Client: The target is thiamine diphosphokinase from Lactobacillaceae.

Target sequence: MKRVNLLAGGPIEQWAPELQKPTQITGQWVTADRGTWRLLQKGIVPTVAVGDFDSLTPAERQQVQEQVGDIRAVQAEKDETDTQLALSIALEELAADQVVIYGATGGRLDHFLANLFMPLEERFKPFLNRLEMRDSQNTIRFYLPGDYQIAKEVDKKYLAFIPLTPTTDLNLIDEKYPLHHFDTEVPISWASNEFIGATGRFNFKTGIVAVIQSTD

Starting nanobody: QVQLVESGGGLVQAGGSLRLSCAASGRTSDLRGMGWFRQAQGKEREFVATIFMISRYAYYTNSVKGRFTISRDDATNTVYLQMNSLKPEDTAIYYCAAITIENRGPHYDPSSYAYWGQGTQVTVSS

A model of the two together, with the target as the first chain:
């Protein structure tokens, strides 16, 4: 299984705890925006860096250009973000089986919503089951229709199921708060659920569902 | 489940240009890249160029850089290879090929590609 880590530009205060020692995280790195400089400061050179780095000083930009062998920028007139381009490189060029996205939350909510909606774009939808977003409190995964058993993460108390699109026949089978045959035409958050045991089972017939494990 | 149909080959004088087309049909949402390989008589099939479907970055073998350009029409799932400044050593059968999201190999390795066209002959006369 090939893991690629994507570090976007969200605030460091929201970083997942493992980013304190990112050299211990397996897989290649692709970075976007400020994520590039921040990863370099942790002693890791990304395989690919995306951005024009306008927010960096000239000295900082020079160090990025000297250390990173592969730097890409979003072309003018393209309607995409550095994070979207980084994701496409991770999935297509690096052929990731799993992309773990860090730095996609915190700060401005419009940035978070843009990142949350990336798996819904037609270009990314075939890959959405390979995507995971992580921050200091949350792990987010995305699911196409099916029947799933998911494992509780050790330090995550809460479990949420979030239809992101029109969804039919959502069933939460052995969670603390079950749900049977739920249909919706709009997004809704079935938040603050919990695992009863080490795993939880759910299924649904149509739609795209995000599952969030979280903690205070 | 993907079909690739090439067109645009032919005979051209050295220094001339040709444009190859490859139309993809069928289950094309599973593709992550499309590209071109070529095989001269008596030689192994070699990588020419590939373009990735989402990022649209293109990669070329060294001998064609600056002369060949690969491009894609999103609306028609058609990939083009513009070949300028053609040389006699460019003479080969050119194959369109596609790599799926399930193929994990690198773009320059023909074994990474799940689907292949029938090929189109390009002959460059001196």
């Amino acid at each position: 299984m090939k893991r690629v880590n994507l570090l976007a530009g969200g605030p460091i205060e929201q970083w997942a705890p493992e980013l304190q020692k990112p050299t211990q995280i397996t897989g290649q790195w692709v970075t976007a925006d400020r994520g590039t400089w921040r990863l370099l400061q942790k002693g890791i050179v990304p395989t690919v860096a995306v951005g024009d780095f306008d927010s960096l000083t000239p000295a900082e930009r020079q160090q990025v250009q000297e250390q990173v062998g592969d730097i890409r920028a979003v072309q003018a007139e393209k309607d995409e973000t550095d994070t979207q381009l980084a994701l496409s490189i991770a999935l297509e060029e690096l052929a990731a089986d799993q992309v773990v996205i860090y730095g996609a939350t915190g700060g401005r909510l419009d940035h978070f919503l843009a990142n949350l909606f990336m798996p819904l774009e037609e270009r990314f939808k075939p890959f959405l089951n390979r995507l995971e977003m992580r921050d200091s409190q949350n792990t987010i995964r995305f699911y196409l229709p099916g029947d799933y058993q998911i494992a509780k993460e050790v330090d995550k108390k809460y479990l949420a199921f979030i239809p992101l699109t029109p969804t039919t026949d959502l069933n939460l089978i052995d969670e603390k708060y079950p749900l049977h045959h739920f249909d919706t035409e709009v997004p809704i958050s079935w938040a603050s659920n919990e695992f009863i045991g080490a795993t939880g089972r759910f299924n649904f017939k149509t739609g795209i569902v995000a599952v969030i494990q979280s903690t205070d | 489940q993907v079909q690739l149909v090439e067109s645009g080959g032919g005979l051209v004088q050295a220094g001339g240009s040709l444009r190859l087309s490859c139309a993809a049909s069928g289950r094309t949402s599973d593709l992550r890249g499309m590209g071109w390989f070529r095989q001269a008589q008596g030689k192994e099939r070699e990588f020419v160029a590939t373009i990735f479907m989402i990022s649209r970055y293109a990669y070329y073998t060294n001998s064609v850089k600056g002369r060949f350009t690969i491009s894609r029409d999103d609306a028609t799932n058609t990939v083009y290879l513009q070949m300028n400044s053609l040389k006699p050593e460019d003479t080969a059968i050119y194959y369109c090929a596609a790599i799926t999201i399930e193929n994990r190999g690198p773009h320059y390795d023909p074994s990474s590609y799940a689907y292949w066209g029938q090929g189109t002959q390009v002959t460059v006369s001196s």

Consultant: Every structure and outcome here is a model's prediction, plausible but not confirmed by measurement.

Client: Numbering straight along each chain, what happens with serine in place of the binder's Asp30?

Consultant: Asp30, in CDR1, has no lasting contact with the target. The variant scores about level with the starting design, which remains the current lead. Serine makes no contact either, so the charge here seems to matter little.

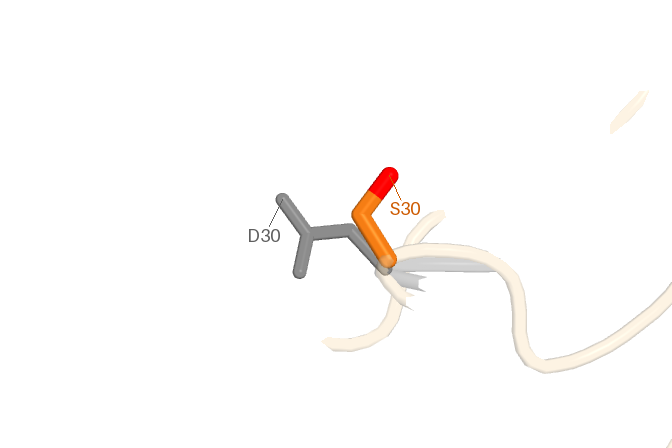
Serine in place of Asp30, with no target residue near enough to draw; close-ups show old side chains in gray, new ones in orange and target residues in blue. Throughout, dashed lines are the polar contacts of just the one model drawn; the text goes by what most predictions agree on, which may be fewer bonds.

Client: And lysine in place of Arg32?

Consultant: This CDR1 arginine lies against the target's helical Glu92 and hydrogen bonds to its backbone. The variant is far inferior by the score, and the model cannot place it reliably. Lysine keeps the charge, so the reach and hydrogen bonding of arginine's flat guanidinium group are probably what count.

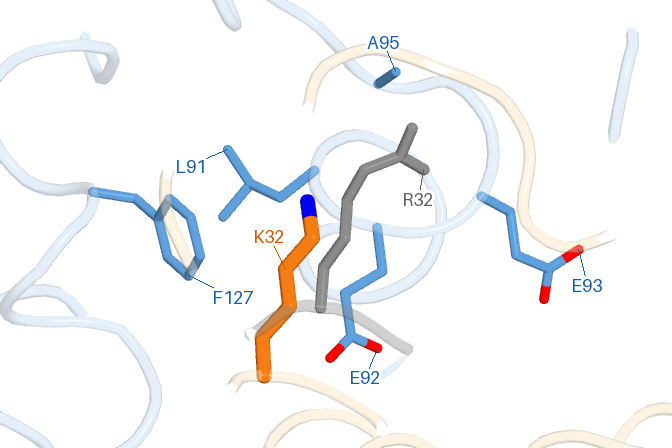
Lysine in place of Arg32, with target Leu91, Glu92, Glu93, Ala95 and Phe127.

Client: What about glutamine in place of both Ile54 and Ser55?

Consultant: Both are in CDR2 and hydrogen bond through their backbones to target Glu92. Ile54 also nestles among the target's Ser88, Glu92, Arg123, Phe124 and Phe127. The variant scores far below the current lead, with no dependable docking. A polar amide may suit that partly aromatic pocket poorly, though either mutation could be responsible.

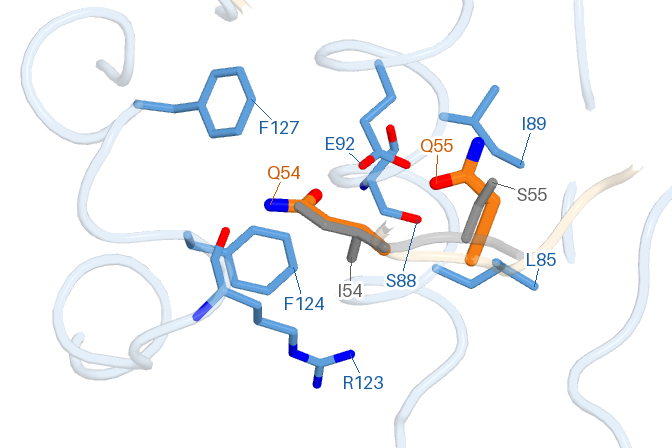
Glutamine in place of Ile54 and Ser55, overlaid on the earlier design's pose, with target Leu85, Ser88, Ile89, Glu92, Arg123, Phe124 and Phe127.

Client: How does alanine in place of Gly33 fare?

Consultant: Gly33, in CDR1, makes no regular contact with the target. Alanine proves far superior by the score, and this variant becomes the current lead. It still makes no contact itself, but the binder's Ser55 gains a hydrogen bond to target Glu92. Alanine restricts the backbone more than glycine does, so it may steady the neighbouring loops.

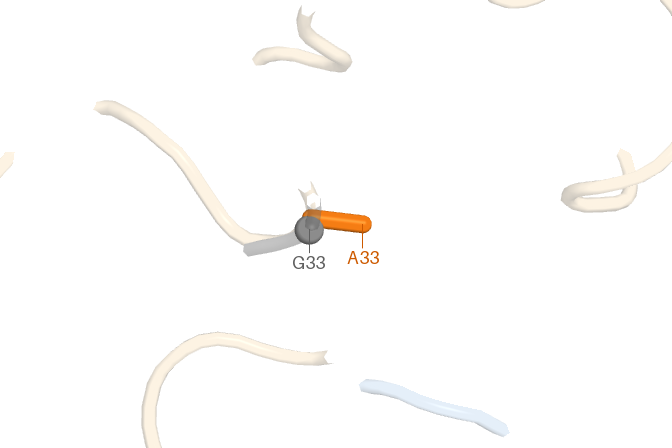
Alanine in place of Gly33, with no target residue near enough to draw.

Client: Suppose we put glutamate in place of Ile54.

Consultant: That replaces the side chain lodged beside the target's Phe124, Phe127 and Glu92. The result falls far below the current lead by the score, and its position on the target is uncertain. Burying a negative charge beside aromatic rings and another glutamate is probably costly.

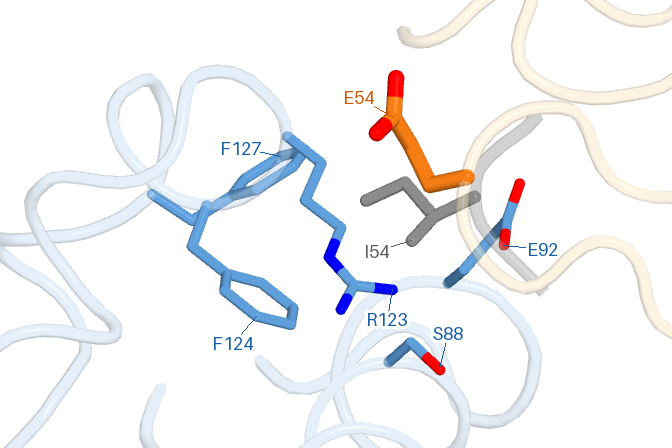
Glutamate in place of Ile54, with target Ser88, Glu92, Arg123, Phe124 and Phe127.

Client: What does asparagine in place of Met53 do?

Consultant: Met53, in CDR2, meets target Glu92 through a backbone hydrogen bond. The score is essentially unchanged, so methionine stays. Asparagine keeps that bond, although the binder's Ser55 loses its recently gained one to Glu92. Position 53 appears to contribute mainly its backbone.

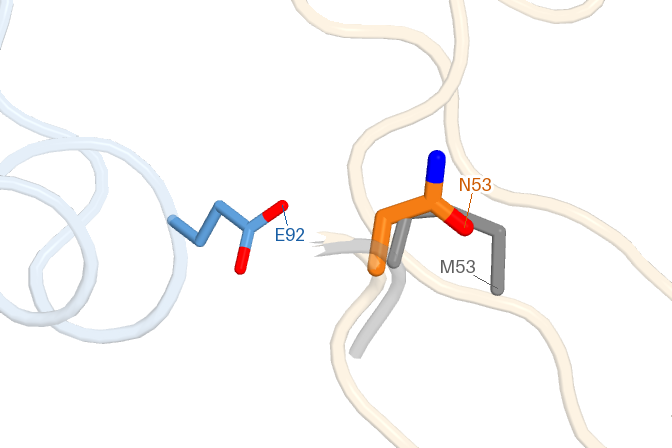
Asparagine in place of Met53, with target Glu92.

Client: And histidine in place of Arg32, together with glutamine in place of Ile101?

Consultant: Arg32 holds the target's Glu92. Ile101, in CDR3, rests on target Phe127 and makes a backbone hydrogen bond to Arg130. By the score this pair is far inferior, and no trustworthy complex emerges. Histidine lacks arginine's reach and glutamine is a polar partner for a phenyl ring. The lysine result makes position 32 a suspect, but the effects cannot be separated.

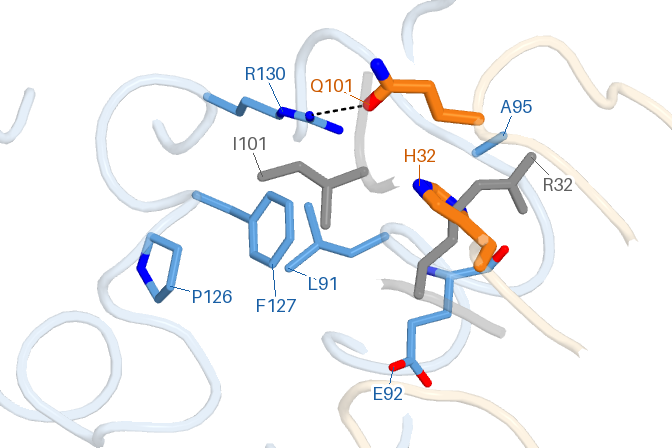
Histidine in place of Arg32 and glutamine in place of Ile101, with target Leu91, Glu92, Ala95, Pro126, Phe127 and Arg130.

Client: How about leucine in place of Ile54?

Consultant: Isoleucine fills the pocket lined by target Ser88, Glu92, Arg123, Phe124 and Phe127. This variant roughly ties with the current lead, which is retained. Leucine touches the same residues and keeps the backbone bond. Elsewhere, the binder's Ser55 switches a hydrogen bond from target Glu92 to Glu93, and its Tyr57 leaves target Ile89. Alongside the glutamate and glutamine results, this suggests the pocket wants a hydrophobic side chain of this size, with some freedom in branching.

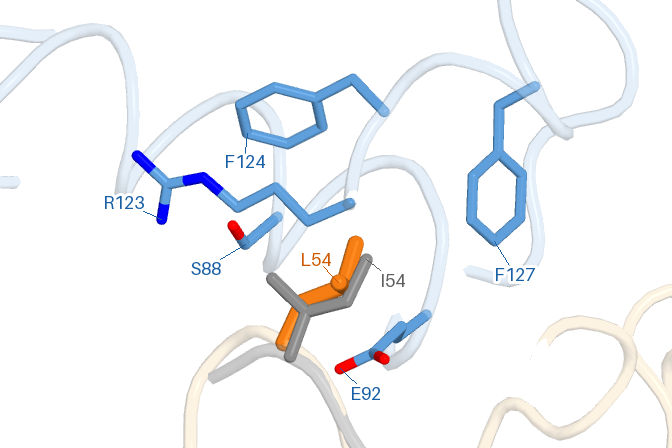
Leucine in place of Ile54, with target Ser88, Glu92, Arg123, Phe124 and Phe127.

Client: What happens with asparagine in place of Arg56?

Consultant: This CDR2 arginine only grazes Lys78, a positively charged residue in a target loop. The variant scores far below the current lead. Asparagine grazes Lys78 too, so the contacts do not explain the drop.

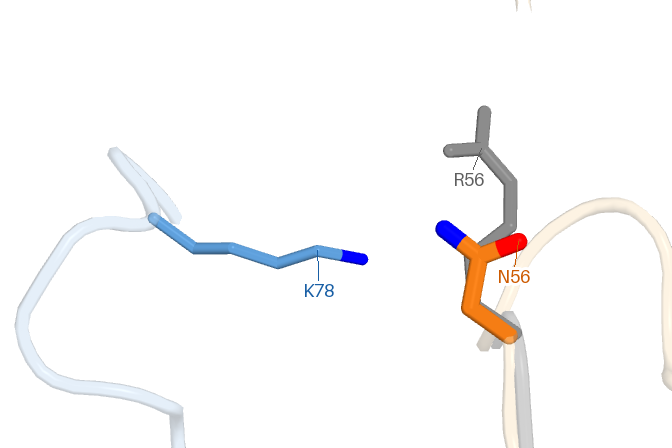
Asparagine in place of Arg56, with target Lys78.

Client: And leucine in place of Tyr59?

Consultant: Tyr59, in CDR2, hydrogen bonds to the target's Arg72 and Glu93 and leans against Glu93. Leucine leaves the design far inferior by the score, without a credible placement. It has neither the hydroxyl nor the reach, which these charged residues probably favor.

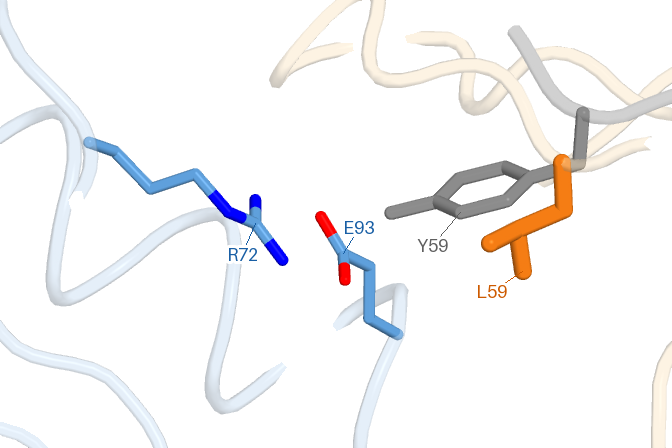
Leucine in place of Tyr59, with target Arg72 and Glu93.

Client: What about tyrosine in place of Phe52, plus glutamate in place of Asn103?

Consultant: Phe52, in CDR2, lies across target Glu92 and Glu93, while Asn103, in CDR3, has no persistent contact. The variant scores above the current lead and takes over, carrying both mutations forward. Tyrosine covers the same glutamates, and the binder's Glu103 stays clear of the target. A more polar ring might suit that acidic surface, but the contacts show no clear cause, and neither mutation can be credited alone.

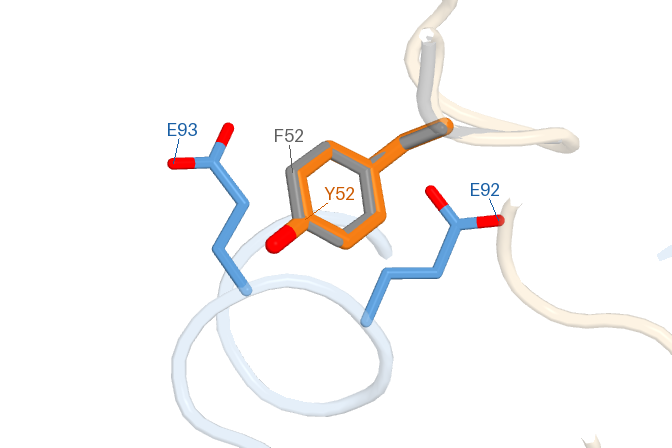
Tyrosine in place of Phe52, with target Glu92 and Glu93.

Client: Then valine in place of Ile101, with lysine in place of Arg104?

Consultant: Ile101 contacts target Phe127 and Arg130. Arg104, also in CDR3, presses against target Ala95 and Asp97 and forms a salt bridge with Asp97, near the like charge of Arg130. This combination is far inferior by the score. Valine preserves isoleucine's contacts, and lysine keeps the salt bridge but loses the packing. The binder's Ser55 also loses a hydrogen bond to Glu92, while its Tyr57 trades contact with target Ile89 for a bond to the backbone of Ala73. Arginine's broader contact may matter, though valine's smaller size could contribute too.

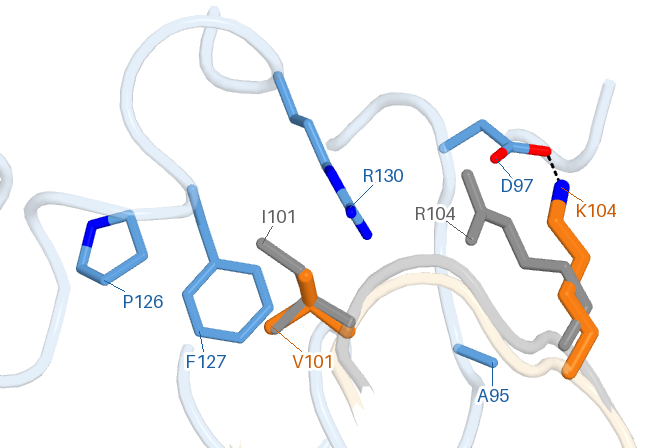
Lysine in place of Arg104 and valine in place of Ile101, with target Ala95, Asp97, Pro126, Phe127 and Arg130.

Client: How does methionine in place of Tyr57 do?

Consultant: This CDR2 tyrosine sits against Arg72 on a target strand and Leu85 and Ile89 on a target helix. The variant scores below the current lead, so it is dropped. Methionine gives up those contacts and settles against Glu93, where a nonpolar side chain probably offers little in return.

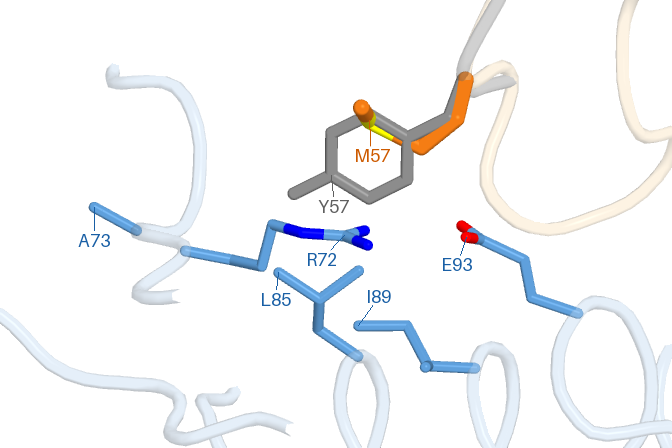
Methionine in place of Tyr57, with target Arg72, Ala73, Leu85, Ile89 and Glu93.

Client: And serine in place of Tyr57?

Consultant: Again the mutation removes the ring touching target Arg72, Leu85 and Ile89. This variant is superior by the score and becomes the current lead. Serine hydrogen bonds to Arg72 and Glu93. The binder's Ser55 now rests against target Ser88 and moves a hydrogen bond from Glu92 to Glu93. The ring thus seems dispensable when its replacement can bond to the charged pair, as serine does and methionine does not.

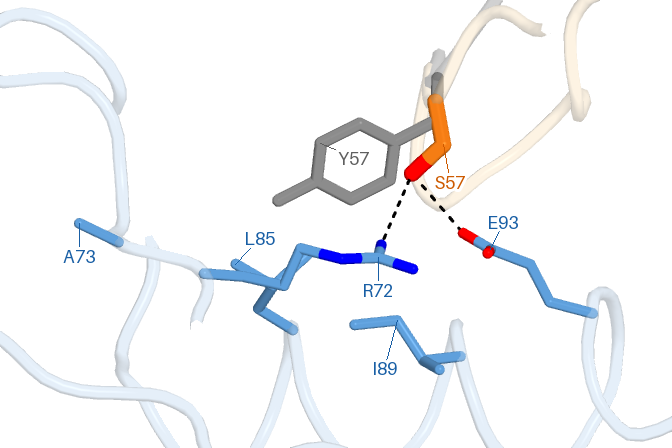
Serine in place of Tyr57, with target Arg72, Ala73, Leu85, Ile89 and Glu93.

Client: Which design is best overall?

Consultant: That serine variant. It has alanine in place of Gly33, tyrosine in place of Phe52, serine in place of Tyr57 and glutamate in place of Asn103. It scores far above the starting design, and its interface is predicted with confidence.

Final sequence: QVQLVESGGGLVQAGGSLRLSCAASGRTSDLRAMGWFRQAQGKEREFVATIYMISRSAYYTNSVKGRFTISRDDATNTVYLQMNSLKPEDTAIYYCAAITIEERGPHYDPSSYAYWGQGTQVTVSS

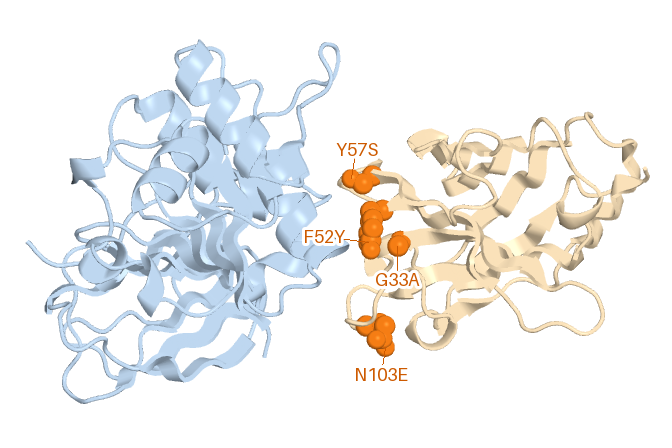
The whole final complex, with the target pale blue, the binder pale orange and side chains that differ from the start as orange spheres.

Client: So what does this target want from a binder?

Consultant: The predictions favor a grip centred on the target's Glu92, using the binder's Arg32, an aromatic ring at 52 and the backbone of residues 53 to 55. They favor isoleucine or leucine at binder position 54, against target Phe124 and Phe127, and hydroxyl groups from Ser57 and Tyr59 facing target Arg72 and Glu93. In CDR3, they support keeping Ile101 on target Phe127 and Arg104 on target Asp97, although those positions change only in paired mutations. Alanine is preferred to glycine at 33, and arginine to asparagine at 56, despite little or no direct contact, while 30 and 53 appear tolerant.

They disfavor polar or acidic side chains at 54, methionine at 57 and leucine at 59. They also warn against treating lysine as a stand-in for arginine, most clearly at 32, where charge alone does not seem to be enough.